The target was a bacterial thioesterase domain-containing protein, and the sequence used may represent a single domain of it. The binding site lay across a set of β-strands and their adjoining loops, where nonpolar side chains mingled with threonines, arginines and an aspartate.

Target sequence: MAPSYARTRRSAGWGWYSAPMDMTSRAVTLFNGDTYAQNLGARFVSDTDGVIVIELTVMDDHCNVHGTLHGAVSYGLADIAFAIASNVAGPQAVAIDVHMVYSGSAAAGDTITARCTELRRGRSLATYRSDVTAGDRLIGAFTGTVLIKQDT

Starting sequence of the 87-residue minibinder: MLDDPNIDEVDIFINYMPVPDGRQIPVLTVQVVLRRLDPETIERALREAVEKARELNVDVKVRLYLLRDGKIVPPGPPLYKQVRRRR

Modelled complex:
């Protein structure tokens, strides 16, 4: 079974690439390398044209003493999606600013989803919105800005 | 704004902020990358952002960044002004 049908080619701005791209996207690679995401119990769902979706089944150890989802967990899920989306879109980027609004709660047994979309990509900054939902209900709104690494 | 020598980059977009009653409200978000903390540049950028928000009848949030050698030095907290008419 031939792994890849794309030829290796040098073009403006990038060099030769030998590895075939048969089943693993850059988003999946970044997700699989994120040990924090794995330890949190997050699962990769999709990358649709840079819109990153990941999810988490809420367990008791994700909840506070009152049995509701800890805000750090919904924030962490949003942040993981943000890190993937911002680094899939282009050059390496590092987060410089984030803002989270907690607008709802969740409990053990719920599945929560982070969906991250690019709001704006400028020359040196890119800004992303990562929404955390439980079903159709918004429980957190995350906005993050990255600094795009310059070539020079 | 981009013709000011103290401004490196401006991003302008709408973000939606959830409020306690379950609605999401539009907020004009203006992000300004400054080459230096020049008071007249900052004042003009804030004035222009507020004027645009008033034209759109939305709230406005301005974030200022100071970019030096590929790093951000935070100049202070973001500025938020409620411009939107409530009804």
């Amino acid at each position: 079974m031939a792994p890849s049908y794309a030829r290796t080619r040098r073009s403006a701005g990038w060099g030769w690439y030998s590895a075939p791209m048969d089943m693993t996207s850059r988003a999946v690679t970044l997700f699989n390398g994120d040990t924090y995401a794995q330890n949190l119990g997050a699962r990769f769902v999709s990358d649709t044209d840079g819109v990153i979706v990941i999810e988490l089944t809420v367990m008791d150890d994700h909840c506070n003493v009152h049995g509701t989802l800890h805000g750090a967990v919904s924030y962490g899920l949003a942040d993981i999606a943000f890190a993937i989306a911002s680094n899939v879109a282009g050059p390496q980027a590092v987060a410089i600013d984030v803002h989270m609004v907690y607008s709802g709660s969740a409990a053990a047994g719920d599945t929560i989803t982070a969906r991250c979309t690019e709001l704006r990509r400028g020359r040196s900054l890119a800004t992303y919105r990562s929404d955390v939902t439980a079903g159709d209900r918004l429980i957190g709104a995350f906005t993050g800005t990255v600094l795009i690494k310059q070539d020079t | 704004m981009l013709d000011d020598p103290n401004i490196d980059e401006v991003d302008i977009f709408i973000n939606y902020m959830p409020v306690p009653d379950g609605r999401q409200i539009p907020v004009l978000t203006v992000q300004v990358v400054l080459r230096r903390l020049d008071p007249e540049t900052i004042e003009r950028a804030l004035r222009e952002a507020v004027e645009k928000a008033r034209e759109l009848n939305v709230d406005v949030k301005v974030r200022l960044y100071l970019l030096r050698d590929g790093k951000i030095v935070p100049p202070g907290p973001p500025l938020y002004k409620q411009v939107r008419r409530r009804r």

All structures and binding outcomes described here were computed, and none was measured. Each trial altered the current lead, meaning the best design up to that point, and was judged against it.

## Trial 1: N15W

In short, the prediction for N15W was far worse binding. In the binder's first strand, N15 had hydrogen-bonded to target R129 and T143 and rested against L119. Tryptophan exchanged these interactions for packing against target H99, V101, A141 and T143. Although contacts also appeared elsewhere, the added bulk apparently could not replace a small, well-placed polar group.

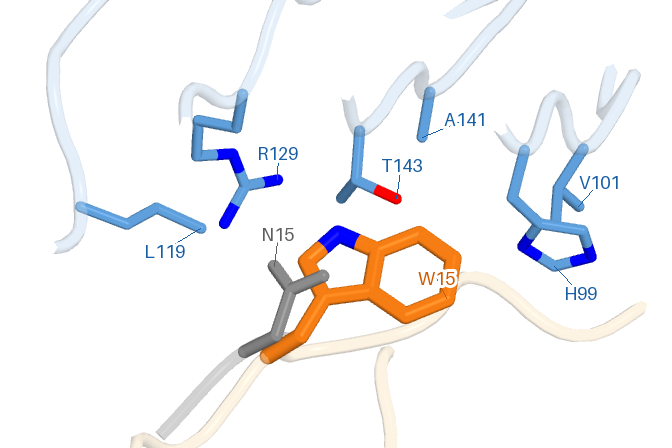
N15W is shown with the old side chain in gray, the new one in orange, and target H99, V101, L119, R129, A141 and T143 in blue. These views use one predicted model apiece and draw its polar contacts as dashes; the text goes by what most predictions agree on, which may be fewer bonds.

## Trial 2: D11N

The D11N variant was predicted to bind better and became the current lead. This first-strand residue gave up its salt bridge to target R120 but still lay against that arginine, while binder I72 took over from L67 in contacting target L147. A negative charge was evidently dispensable here, though the contacts did not clearly explain the gain.

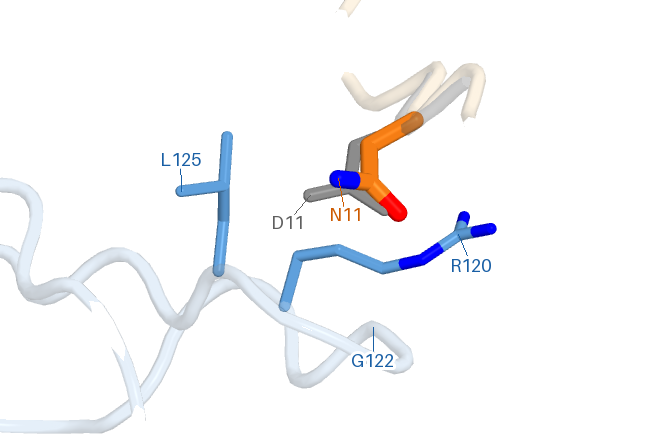
D11N is shown beside target R120, G122 and L125.

## Trial 3: Y65D+I72L

With Y65D+I72L, affinity was expected to fall sharply. Binder Y65, in the third strand, had covered target I96, D97 and L125 and hydrogen-bonded to D97, while I72, in the fourth, had met target I96 and L147. The variant could not be placed reliably on the target. Replacing an aromatic ring with a negative charge near D97 was a plausible cause, but neither change was tested alone.

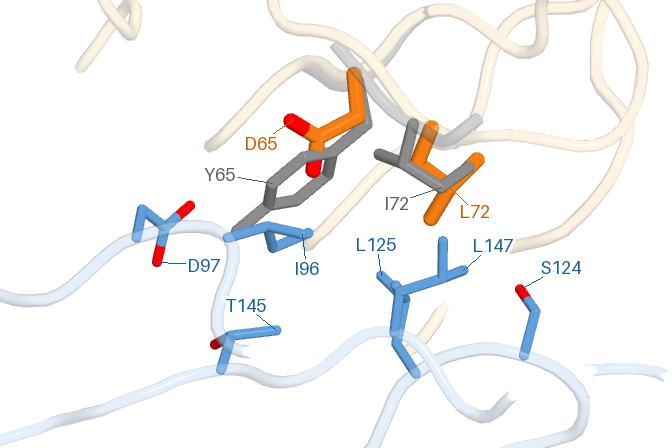
Y65D+I72L is overlaid on the earlier design's pose, with target I96, D97, S124, L125, T145 and L147.

## Trial 4: F13V+M17R

Introduced into the binder's first strand, F13V+M17R lowered the predicted affinity. F13 had lain against target L119, R120 and T127, and the shorter valine no longer reached T127. M17 had touched target V101, whereas arginine found no lasting partner. Either loss of packing could have contributed.

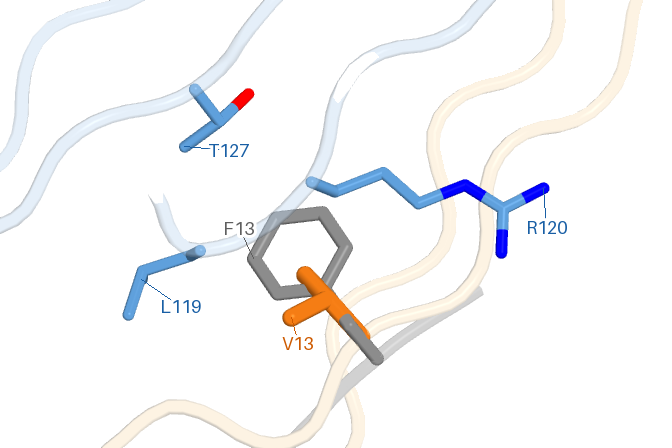
F13V is shown with target L119, R120 and T127.

## Trial 5: L46Q+P75Q

In a word, the computed verdict on L46Q+P75Q was better, and both changes joined D11N in the current lead. Neither binder position, 46 in the first helix or 75 in a loop, had a stable target contact before or after. Elsewhere, binder I72 gained contact with target L125, and binder P74 with target D97. The benefit may therefore have been indirect, through an adjustment of the fourth strand, and could not be assigned to either change.

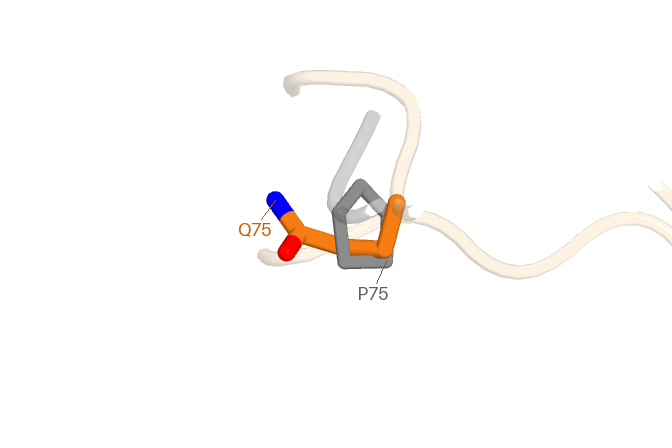
P75Q is shown, with no target residue near enough to draw.

## Trial 6: F13W+R63I

The F13W+R63I variant was modelled as a weaker binder and was dropped. Tryptophan kept the same target neighbours as F13, but isoleucine in the third strand only grazed target D97, with which R63 had formed a salt bridge. Binder N15 lost contact with target L119, and N11 lost a hydrogen bond that it made to target R120 in the current lead. Crowding by the larger ring and removal of a polar partner for D97 were both possible explanations.

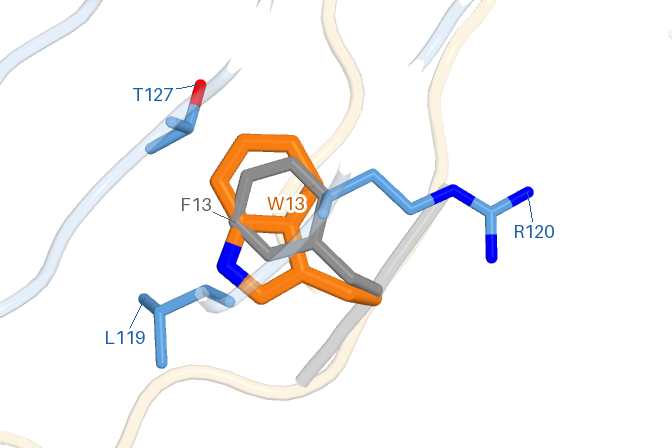
F13W is shown with target L119, R120 and T127.

## Trial 7: P39K+R63Q

With P39K+R63Q, affinity was expected to stay about the same, so the current lead stood. Position 39, in the binder's first helix, made no persistent target contact in either form. Q63 replaced the salt bridge to target D97 with a hydrogen bond, which may have sufficed even though packing lapsed between binder Y65 and target D97, and between binder I72 and target I96.

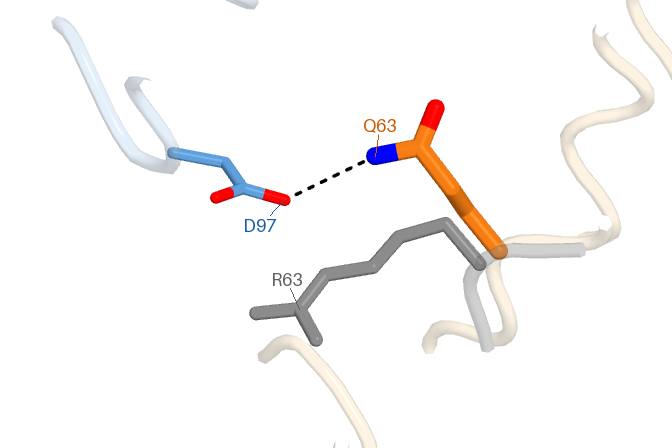
R63Q is shown with target D97.

## Trial 8: E9D+Y65M

Once introduced, E9D+Y65M severely compromised the predicted affinity. In the binder's first strand, E9 had lain along target loop residues R123 and S124 and hydrogen-bonded to their backbone. The shorter aspartate retained only a hydrogen bond to the S124 side chain. Methionine at binder position 65 preserved contact with target I96 and L125 but lost both the packing and the hydrogen bond to D97. Two separate patches were thus disturbed, and their shares of the loss were unresolved.

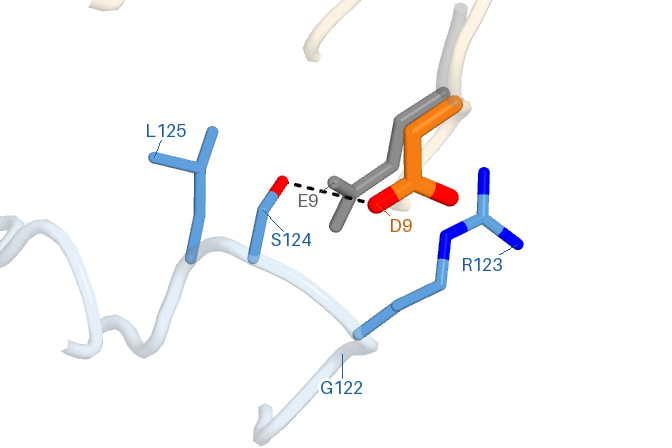
E9D is shown with target G122, R123, S124 and L125.

## Trial 9: L79Y

The predicted effect of L79Y was, in a word, neutral, and the change was not kept. Neither side chain at this position in the binder's fifth strand engaged the target consistently. The hydrogen bond from binder N11 to target R120 disappeared without evident cost.

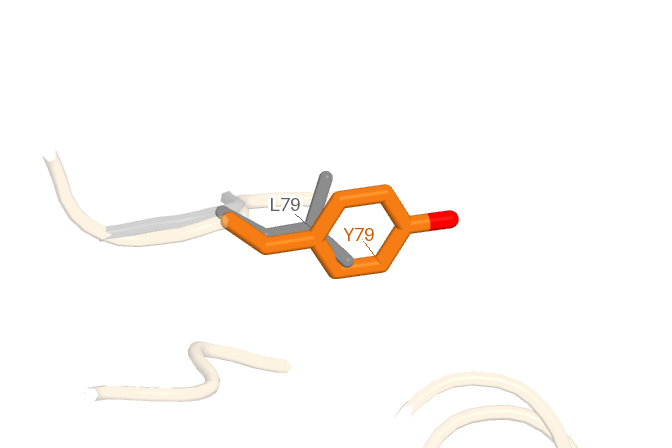
L79Y is shown, with no target residue within drawing range.

## Trial 10: R63Q

The R63Q variant brought no clear gain or loss in computed binding and was set aside. Glutamine again hydrogen-bonded to target D97 in place of the salt bridge, while binder Y65 lost its packing against D97 and N11 its hydrogen bond to target R120. Tested alone, the change suggested that a neutral hydrogen-bond donor could serve D97 about as well as a positive charge.

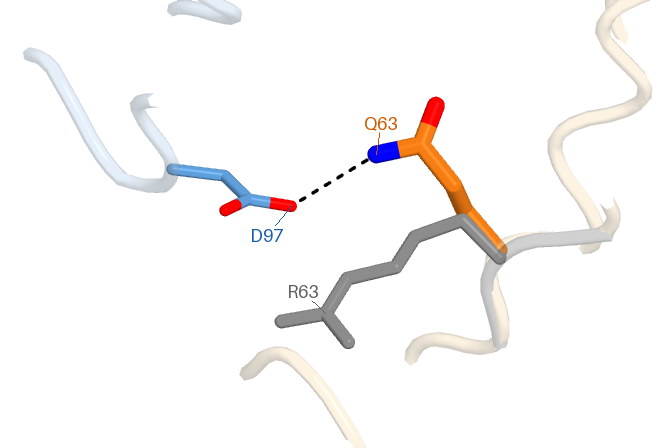
R63Q is shown beside target D97.

## Trial 11: N15E+P74M

With N15E+P74M, affinity was expected to decrease. E15 contacted target T143 and kept the hydrogen bond there, but lost L119 and R129, forming no salt bridge with the arginine despite its opposite charge. M74 lost the contact that proline had made with target D97, and binder I72 parted from target L125. New contacts from binder E9 and Q75 apparently did not compensate.

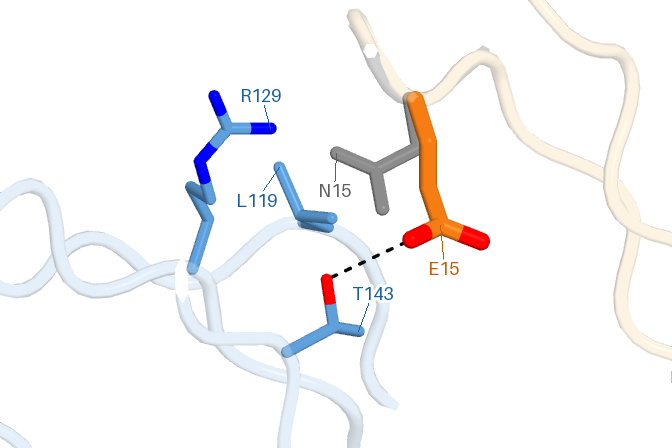
N15E is shown with target L119, R129 and T143.

## Trial 12: F13H+Q31R

Built into the binder, F13H+Q31R gave a much poorer predicted affinity, and no dependable bound arrangement emerged. Q31, in the second strand, had hydrogen-bonded to target T127 and T145, next to the patch covered by binder F13. A more polar ring at 13 may have weakened packing, and a long, positive side chain at 31 may have fitted badly on this arginine-rich surface.

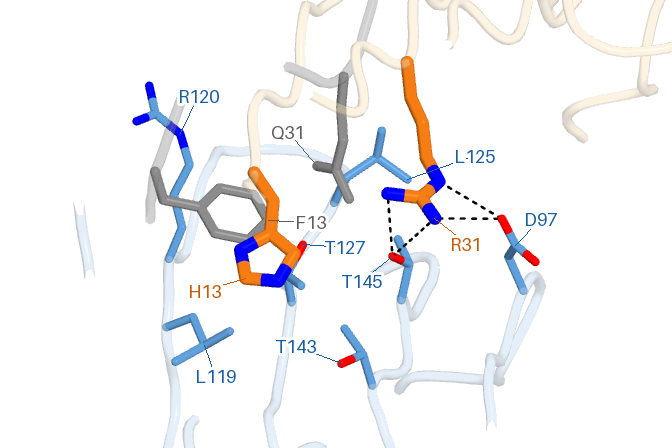
F13H+Q31R is shown with target D97, L119, R120, L125, T127, T143 and T145.

## Trial 13: E9N

Summed up in a word, the prediction for E9N was worse. Like aspartate earlier, asparagine kept a hydrogen bond to target S124 but lost the packing and backbone hydrogen bonds at R123 and S124. Both shorter side chains thus missed the same contacts regardless of charge, suggesting that glutamate's reach mattered. Binder R35 also came near the like-charged target R123, and binder N11 and I72 lost interactions with target R120 and I96, respectively.

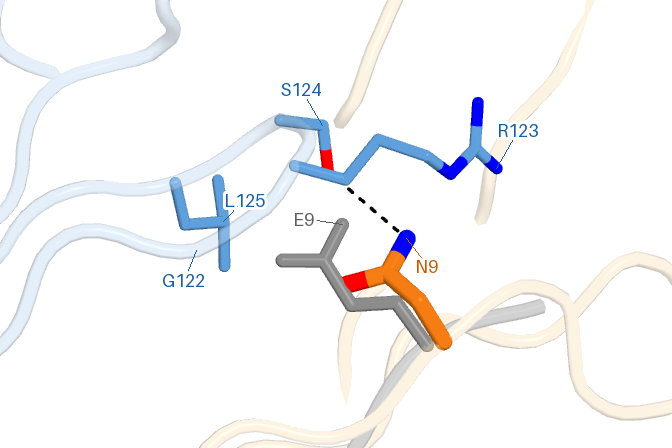
E9N is shown with target G122, R123, S124 and L125.

## Trial 14: P18Y+Q31N

The P18Y+Q31N variant was predicted to bind far more weakly and was discarded. In the binder's first strand, P18 had nestled among target V101, S103, L138 and A141, and tyrosine lost A141. Shortening binder Q31 preserved the hydrogen bond to target T127 but not that to T145. Side-chain size may have mattered at either position.

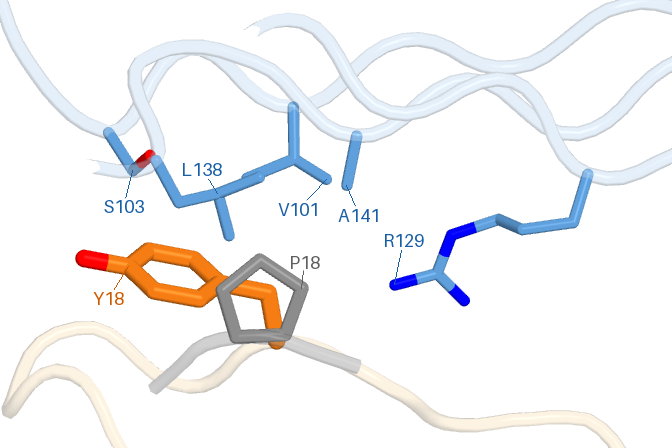
P18Y is shown with target V101, S103, R129, L138 and A141.

## Trial 15: K61R

With K61R, affinity was expected to hold roughly steady, and the current lead was retained. Lysine and arginine at this position in the binder's third strand both merely brushed target H99, so exchanging them probably altered little.

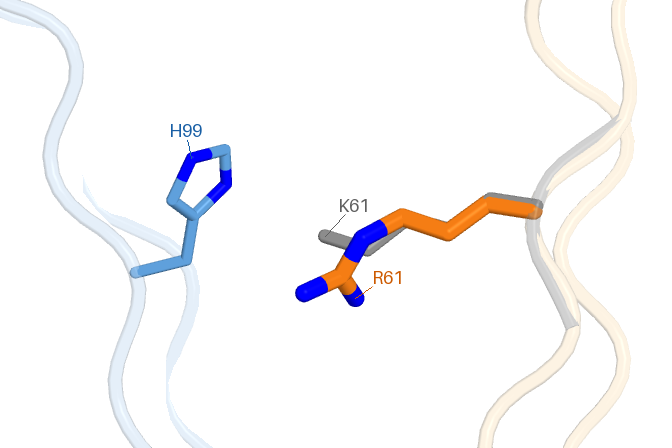
K61R is shown with target H99.

## Trial 16: F13E

Introduced alone, F13E greatly reduced the modelled affinity. Glutamate lost target L119 and made only glancing contact with R120 and T127, although binder M17 regained target V101. No salt bridge to R120 formed. This patch seemed to reward a broad nonpolar surface, which can lie against an arginine as well as a leucine.

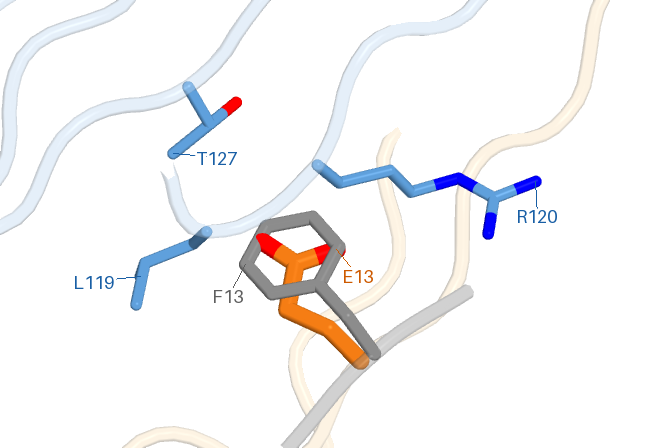
F13E is shown with target L119, R120 and T127.

## Trial 17: N11P+R63K

The one-word forecast for N11P+R63K was worse. Lysine preserved the salt bridge to target D97, while proline still touched target R120 but lost the hydrogen bond. Binder E9 lost its packing and backbone hydrogen bond at target S124, and binder V33 lost target L125. Proline lacks a backbone NH and may have distorted the first strand, though a contribution from R63K could not be excluded.

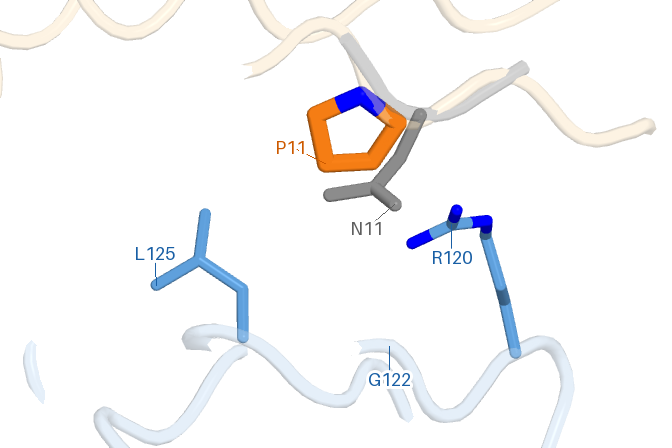
N11P is shown with target R120, G122 and L125.

## Trial 18: Q82R

The Q82R variant was computed to bind about as well as the current lead and was not adopted. This binder loop position had no sustained target contact with either side chain, consistent with its tolerance of the change.

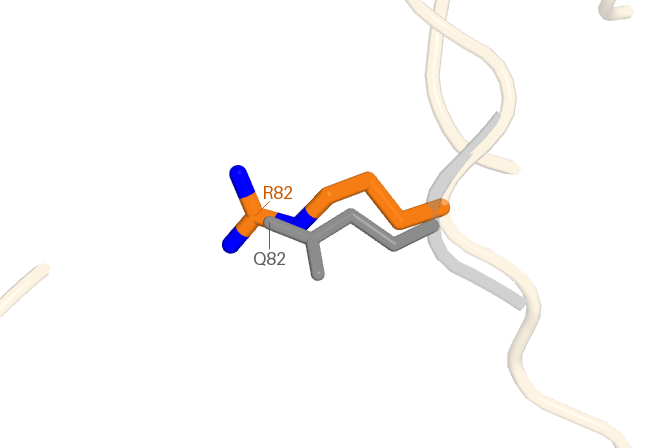
Q82R is shown, with no target residue close enough to appear.

## What the predictions favored

The best design was that of trial 5, carrying D11N+L46Q+P75Q. It was predicted to bind far better than the starting design, and its interface was modelled with confidence.

Final sequence: MLDDPNIDEVNIFINYMPVPDGRQIPVLTVQVVLRRLDPETIERAQREAVEKARELNVDVKVRLYLLRDGKIVPQGPPLYKQVRRRR

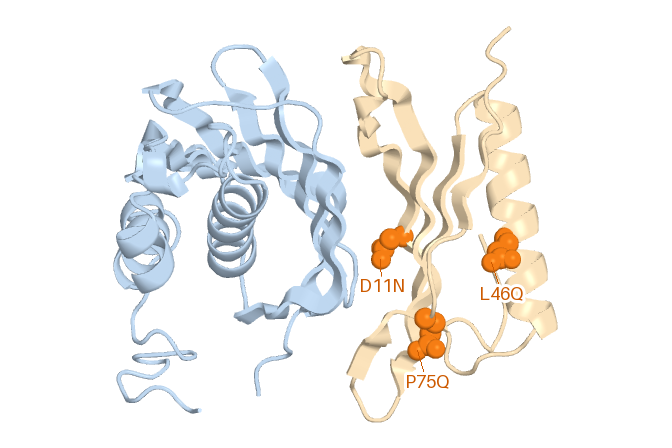
The final complex is shown with the target in pale blue, the binder in pale orange, and the side chains of D11N+L46Q+P75Q as orange spheres.

Along the binder's first strand, the predictions favored a long glutamate at 9 for the target's R123–S124 loop, a neutral asparagine at 11 beside R120, phenylalanine at 13 over L119, R120 and T127, and a small amide at 15 for R129 and T143. Single changes supported each of these preferences. Paired changes pointed less firmly to a compact proline at 18, a glutamine at 31 spanning target T127 and T145, and a tyrosine at 65 that joined binder I72 on the nonpolar patch around target I96 and L125 while hydrogen-bonding to D97.

Binder position 63 accepted either arginine or glutamine opposite D97, and glutamines at 46 and 75 were favored as a pair despite making no steady contact with the target. The predictions argued against shortening residue 9, putting a bulky ring at 15, or trading the aromatic packing at 13 for an acid simply because a target arginine lay nearby.